The target was a DUF424 domain-containing protein from Aeropyrum: MAMFYIRRVETPEGLVMVLVTDEDVMERAVYDEERGVRIIVSRSFYGGSLGTEADAIKTIEKADIIVLTGEKSVSIGVRMGLVNPDSVLEVKGIKQVQVFKFSY

The starting nanobody, numbered sequentially along its chain, was: QLQLVESGGGLVQPGGSLRLSCEASGFISRIILTGWYRQAPGKQRELVAFILNDGITRYADSVKGRFTISRDNAKNTVYLQMNSLRPEDTAIYYCATLVRDYAGSGPLPHYWGKGTPVTVSS

Modelled complex:
Amino acid sequence: MAMFYIRRVETPEGLVMVLVTDEDVMERAVYDEERGVRIIVSRSFYGGSLGTEADAIKTIEKADIIVLTGEKSVSIGVRMGLVNPDSVLEVKGIKQVQVFKFSY
Amino acid sequence: QLQLVESGGGLVQPGGSLRLSCEASGFISRIILTGWYRQAPGKQRELVAFILNDGITRYADSVKGRFTISRDNAKNTVYLQMNSLRPEDTAIYYCATLVRDYAGSGPLPHYWGKGTPVTVSS
């Protein structure tokens, strides 16, 4: 059974941001110098309670903003119909996507 | 990289009006929303209003009907029109943006202006 780091943060706007992160990408840092992009998975920002996919889905359902990091976490968002595959950033095998559920 | 400059604050009588400006420069294409926030002495910072990149706006209940947030894309400026001002609106007003940033500040950081003071007194 895969486990995920799950963190809930309230923004200054009062929006609920949820971060769901694969265990195997926590504390990794990857750079694509040609594109000038990076994914740095710091525990201070992405760390949270470990939970199952079911826990992640429940938390995502209540969120306004969702940050999904890692293949398994992004896959959850895809199966929930929240992720446009063209919006997924991938750097050296690490995927990340940011999902905004408010109308826009 | 991204800079926000607030202006338009000052001293005004109750019932008066002010228009605050928040001019953005730098990496403005990554802005998701821009908001106005205020902090009165001894209180926590609170949301006043925000505007999404698509133009949808939201307001705190305390300012609905009195304040209007708007954006001028040609000037990269977000405005807060404040009408029917009350002494309770006295605060330092801050502009901030929620930004999509893939370059290393975390995925969705806020960038804050320095603030512009507003005093409403008789």

All structures and binding effects described here were computed, not measured.

## Round 1: F50H+L108W

The binder's Phe50, in CDR2, lay against target Glu13, while Leu108, in CDR3, met target Met17, Gln98 and Phe100. In the prediction, F50H+L108W seemed to hurt binding badly. No reliable pose emerged, and the starting sequence remained the working design. Tryptophan may have been too bulky, though either change could have been responsible.

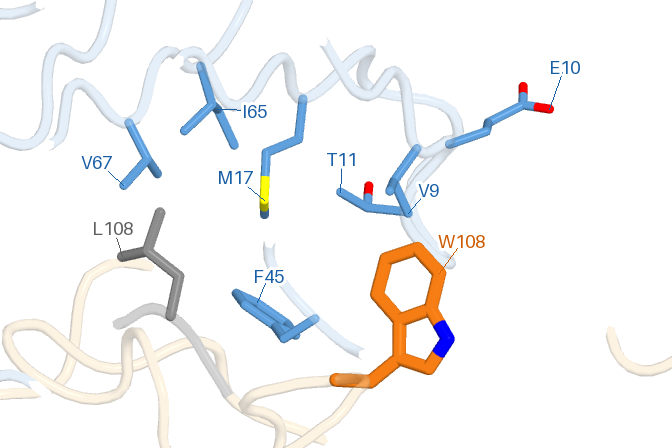
L108W overlaid on the earlier pose, with the old side chain gray, the new one orange, and target residues including Met17, Ile65 and Val67 blue. In every panel, a dashed line is a polar contact in that particular model; the text goes by what most predictions agree on, which may be fewer bonds.

## Round 2: L52I+S105A

Leu52, in CDR2, touched target Phe102; Ser105, in CDR3, had no stable partner. L52I+S105A was predicted to strengthen binding, and both changes entered the working design. Ile52 reached target Tyr104 as well as Phe102, binder Ile56 also met Tyr104, and Ala105 grazed target Ser42 and Phe45. Added nonpolar contact with aromatic rings probably helped, at either site or both.

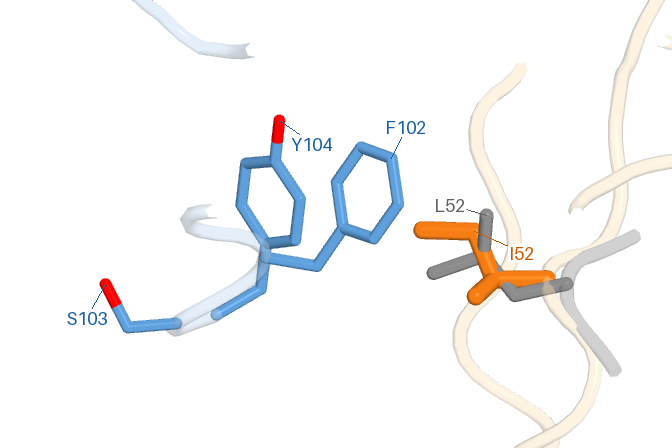
L52I beside target Phe102, Ser103 and Tyr104.

## Round 3: I52F+H110Y

Ile52 rested on target Phe102 and Tyr104. His110, in CDR3, lay against target Pro12 and Glu13 and hydrogen-bonded to the latter. For I52F+H110Y, binding was expected to fall sharply. The binder could not be placed with confidence, and the pair was dropped. Tyrosine, longer than histidine, may have disrupted that hydrogen bond.

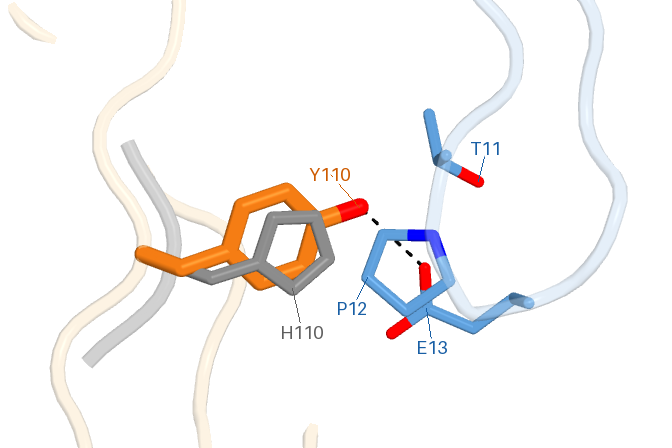
H110Y beside target Thr11, Pro12 and Glu13.

## Round 4: F50V+R100Y

Phe50 contacted target Glu13, and Arg100, in CDR3, leaned on target Phe100. Predicted binding with F50V+R100Y worsened greatly, so neither change was kept. The complex was too uncertain to read, but losing either a broad ring or a flexible, charged side chain could have mattered.

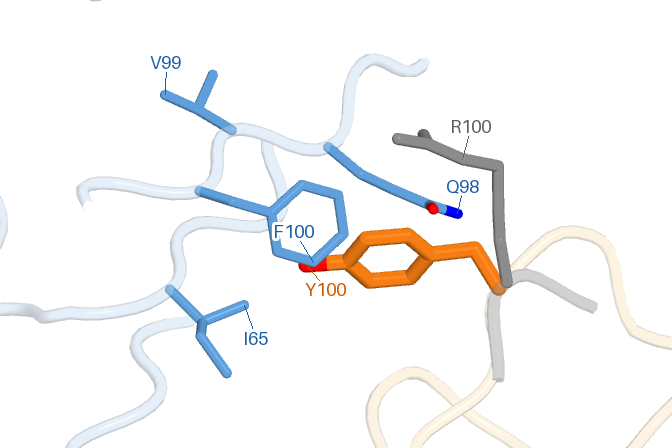
R100Y overlaid on the earlier pose, near target Ile65, Gln98 and Phe100.

## Round 5: I52Y+G106W

Ile52 touched target Phe102 and Tyr104, while Gly106, in CDR3, only brushed target Phe45. Modelled in the working design, I52Y+G106W seemed highly unfavorable to binding. It yielded no dependable pose and was discarded. One or both large rings may have crowded the interface.

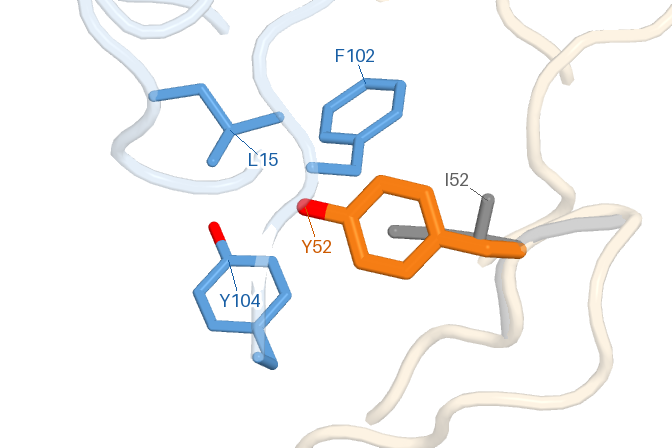
I52Y overlaid on the earlier pose, near target Leu15, Phe102 and Tyr104.

## Round 6: I52L+D54N

Ile52 again lay on target Phe102 and Tyr104; its CDR2 neighbor Asp54 made no lasting contact. The I52L+D54N variant roughly kept its predicted affinity and was not adopted. Leu52 touched only Phe102, but Asn54 met Tyr104 and hydrogen-bonded to the backbone of Phe102. The loss and gain may have cancelled.

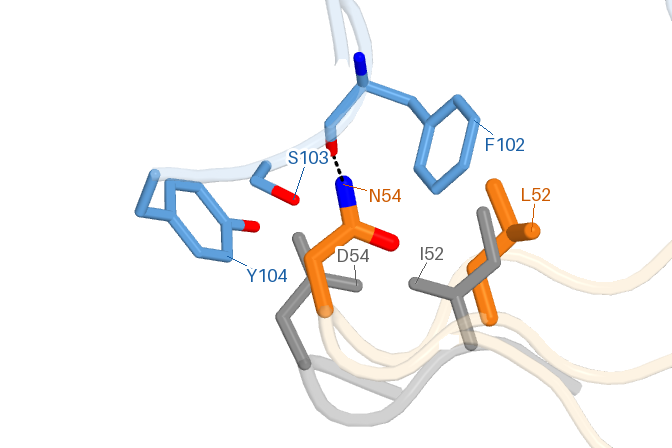
I52L+D54N beside target Phe102, Ser103 and Tyr104.

## Round 7: P107L+L108F

In CDR3, Pro107 sat against target Phe45, Tyr46 and Val67, and Leu108 against target Met17, Gln98 and Phe100. As computed, P107L+L108F seemed to hurt binding severely. No trustworthy complex formed, and the pair was left out. Both replacements were hydrophobic, so extra bulk or the loss of proline's rigidity was a plausible cause.

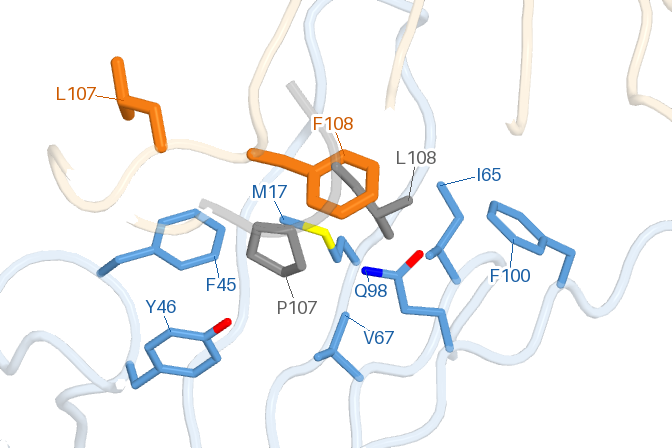
P107L+L108F among target Met17, Phe45, Tyr46, Val67 and Phe100.

## Round 8: R58E+L108M

Arg58, in CDR2, lay against target Tyr104, while Leu108 contacted target Met17, Gln98 and Phe100. R58E+L108M greatly weakened predicted binding and was rejected. With the pose unresolved, the charge reversal could not be separated from the loss of leucine's branched shape.

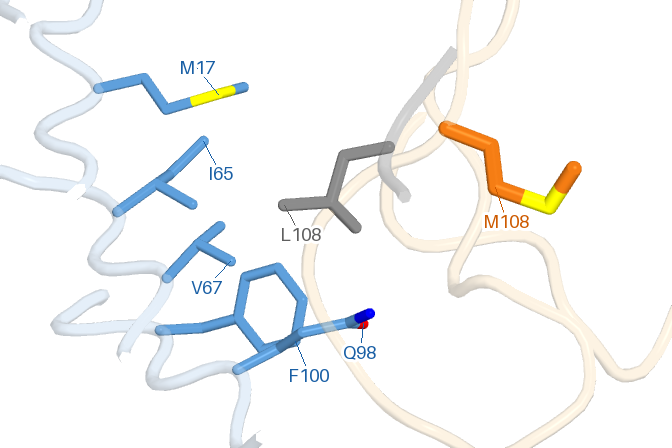
L108M overlaid on the earlier pose, near target Met17, Gln98 and Phe100.

## Round 9: I32M+A103Y

Ile32, in CDR1, touched target Phe100 and Phe102. Ala103, in CDR3, hydrogen-bonded through its backbone to target Arg38. For I32M+A103Y, binding was expected to fall steeply, and the working design stood.

Met32 retained only Phe100, and Tyr103 lay against Arg38 without the hydrogen bond. Target Phe100 gained binder Leu33 and Ile52 as partners but lost Arg100 and Leu108, while binder Phe50 left target Glu13. This reshuffling suggested a poorer overall fit, attributable to neither change alone.

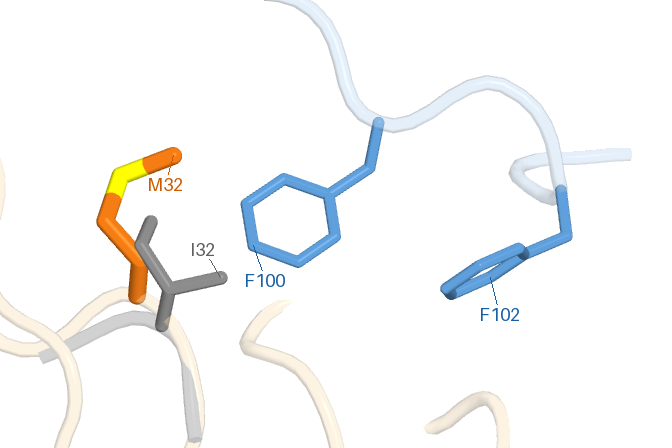
I32M beside target Phe100 and Phe102.

## Round 10: R58Y

Arg58, which touched target Tyr104, was changed alone. Modelled binding with R58Y worsened drastically, and arginine stayed. No convincing pose remained. Arginine's positive charge may have suited the target's aromatic ring in a way that a neutral ring could not replace.

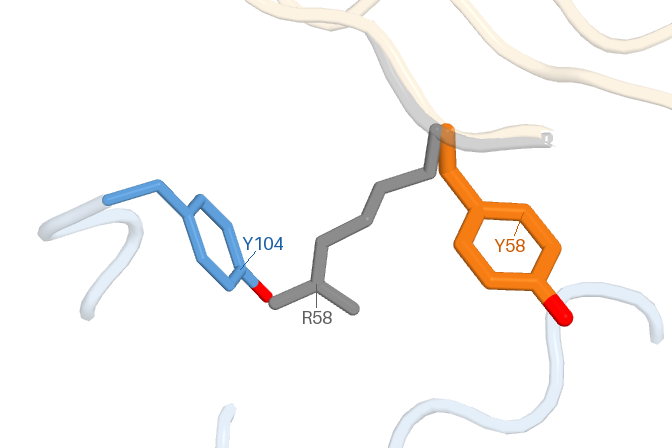
R58Y overlaid on the earlier pose, near target Tyr104.

## Round 11: L98M

The binder's Leu98, in CDR3, made only glancing contact with target Ile65. Placed in the working design, L98M was predicted to favor binding and was carried forward. Met98 settled against target Thr11 and Ile65. Elsewhere, binder Tyr102 met target Gln96, and binder Ile56 left target Tyr104. The longer, flexible methionine probably filled space that leucine could not reach.

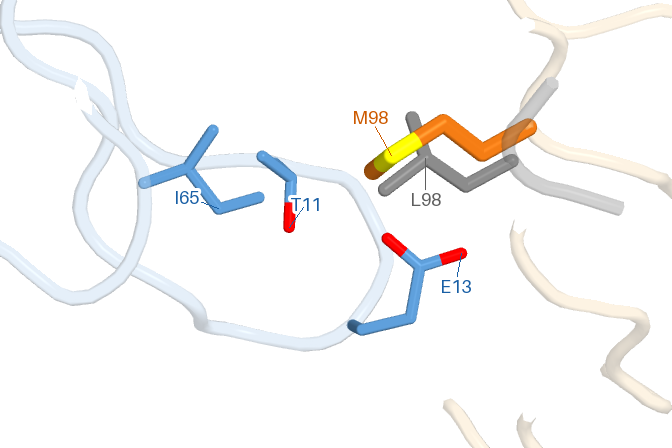
L98M beside target Thr11, Glu13 and Ile65.

## Round 12: D54N+G106E

Asp54 had no steady partner, and Gly106 skimmed target Phe45. The D54N+G106E variant gained predicted affinity and became the working design.

Glu106 rested on Phe45, presumably through its nonpolar stem, while Asn54 made no stable contact. Binder Arg100 now lay against target Gln98. Binder Tyr102 traded target Gln96 and Gln98 for Val37 and a backbone-to-backbone hydrogen bond with Arg38. These contacts suggested a better-seated CDR3, although neither change was tested alone.

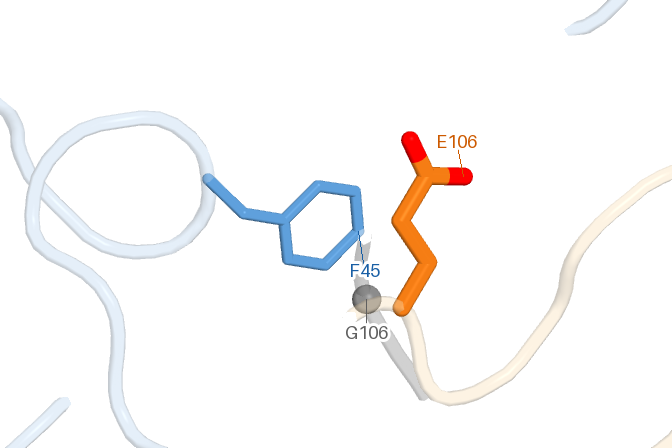
G106E beside target Phe45.

## Round 13: L108I

Leu108 sat among target Met17, Gln98 and Phe100. In the prediction, L108I seemed neutral for binding, and leucine was retained. Ile108 kept the same partners, probably because it matched leucine in size and hydrophobicity. Binder Ile32 replaced Ile56 against target Phe102, and binder Arg100 lost its packing and hydrogen bond with target Gln98, at no clear net cost.

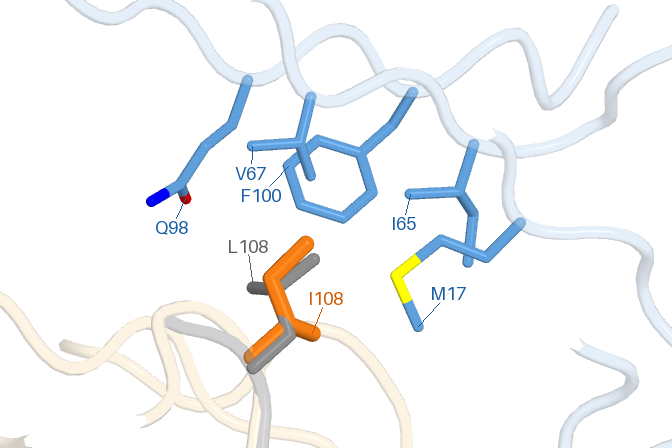
L108I among target Met17, Gln98 and Phe100.

## Round 14: I52F

Ile52 now touched only target Phe102. I52F left predicted binding essentially unchanged and was not kept. Phe52 added target Leu15, perhaps offset by binder Ile56 losing Phe102. This tolerance pointed to H110Y as the likelier problem in round 3, though the surrounding sequence had since changed.

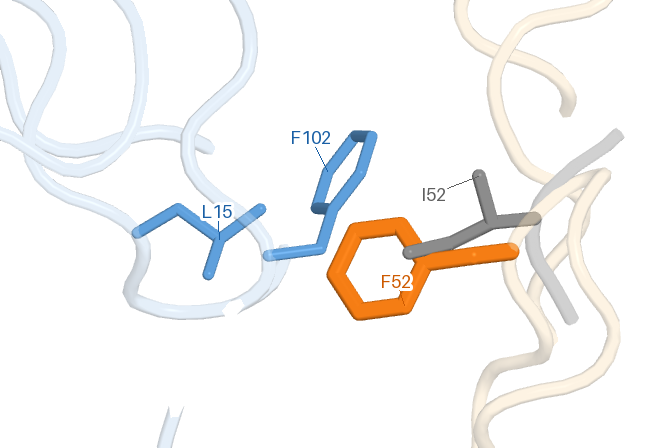
I52F beside target Leu15 and Phe102.

## Round 15: R58L+R100Q

Arg58 by now only grazed target Tyr104. Arg100 lay on target Gln98 and Phe100 and hydrogen-bonded to Gln98. For R58L+R100Q, binding was expected to fall heavily, so both arginines stayed. Neither replacement held a steady contact, the pose shifted, and binder Phe50 and Ile56 lost target Leu15 and Phe102, respectively. One or both arginines may have helped orient the binder.

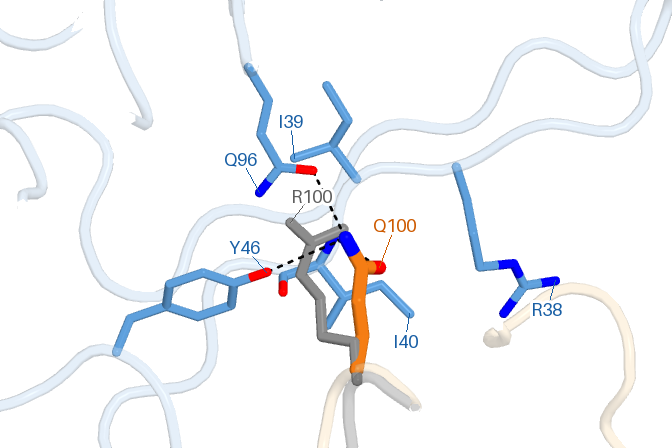
R100Q with the old binder overlaid on the new pose, near target Arg38, Ile40, Tyr46 and Gln96.

## Round 16: R58I

Arg58, lightly touching target Tyr104, was again changed alone. Computed binding with R58I worsened greatly, and the change was dropped. The binder moved, bringing Ile58 onto target Thr11, while binder Ile56, Arg100 and Pro107 lost their packing against target Phe102, Gln98 and Val67, respectively. Arg58 seemed to support the overall pose, though its slight contact did not explain how.

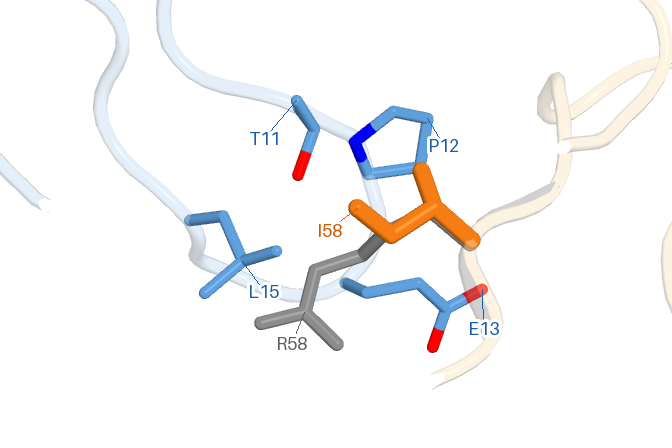
R58I with the old binder overlaid on the new pose, near target Thr11, Pro12, Glu13 and Leu15.

## Round 17: I52L+E106G

Ile52 contacted target Phe102, and Glu106 target Phe45. Modelled in the working design, I52L+E106G seemed unfavorable to binding and was set aside. Leu52 kept Phe102, but binder Ile56 lost it, and Gly106 scarcely reached Phe45. Thinner coverage of either ring could have accounted for the decline.

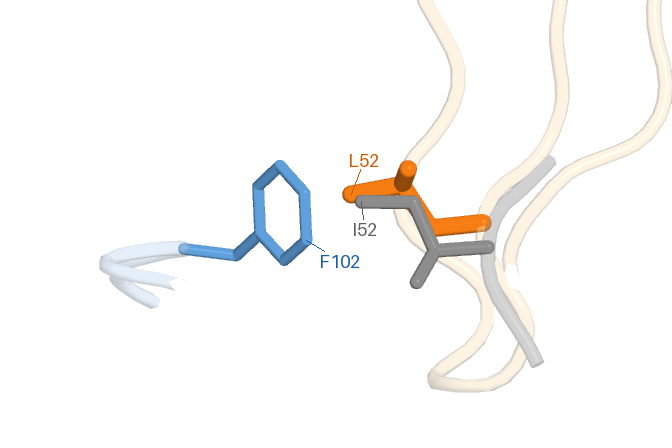
I52L beside target Phe102.

## Round 18: A103W+L108I

The backbone of Ala103 hydrogen-bonded to target Arg38, and Leu108 met target Met17, Gln98 and Phe100. The A103W+L108I variant kept about the same predicted affinity and was not adopted.

Trp103 preserved that bond and added one to the backbone of target Gly36, while Ile108 added target Val67. Binder Ile32 gained target Phe102, and the backbone of binder Pro107 hydrogen-bonded to target Gln98. However, binder Phe50 and Ile56 lost target Leu15 and Phe102, respectively, which may have balanced the gains.

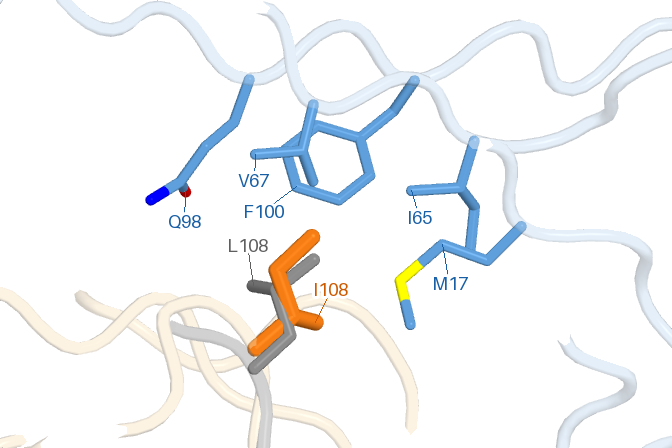
L108I among target Met17, Val67, Gln98 and Phe100.

## What the predictions favored

The best design came from round 12, carried L52I+D54N+L98M+S105A+G106E, and was predicted to bind far better than the start: QLQLVESGGGLVQPGGSLRLSCEASGFISRIILTGWYRQAPGKQRELVAFIINNGITRYADSVKGRFTISRDNAKNTVYLQMNSLRPEDTAIYYCATMVRDYAGAEPLPHYWGKGTPVTVSS

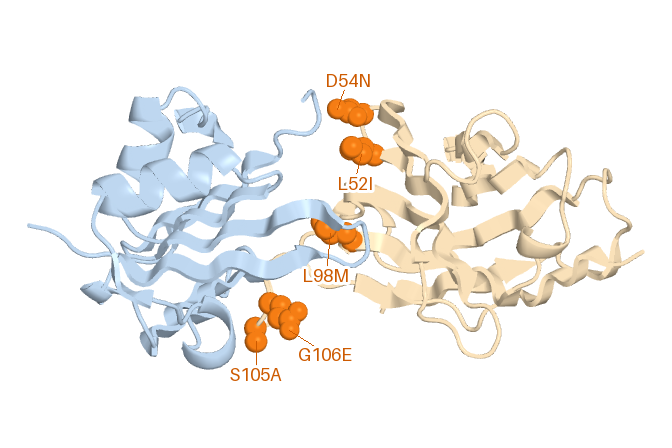
The final complex, with the target pale blue, the binder pale orange, and side chains differing from the start as orange spheres.

The predictions favored a CDR3 fitted closely to the target's largely nonpolar surface. That meant rigid Pro107 against target Phe45, Tyr46 and Val67; leucine or isoleucine at 108 against target Met17, Gln98 and Phe100; and long, flexible side chains at 98 and 106, reaching target Thr11 and Ile65, and Phe45, respectively. The backbones of binder Tyr102 and Ala103 hydrogen-bonded to target Arg38, and binder Arg100 to target Gln98.

Target Glu13 took hydrogen bonds from binder His110 and framework Tyr37, with binder Phe50 alongside. Target Phe102 suited a hydrophobic residue at binder position 52, where isoleucine and phenylalanine fared similarly.

The clearest thing to avoid was replacing binder Arg58, since every variant lacking it had much weaker predicted binding. Changes at binder positions 32, 50, 100, 107 and 110, and aromatic residues at 106 or 108, were also disfavored, though only ever tested in pairs.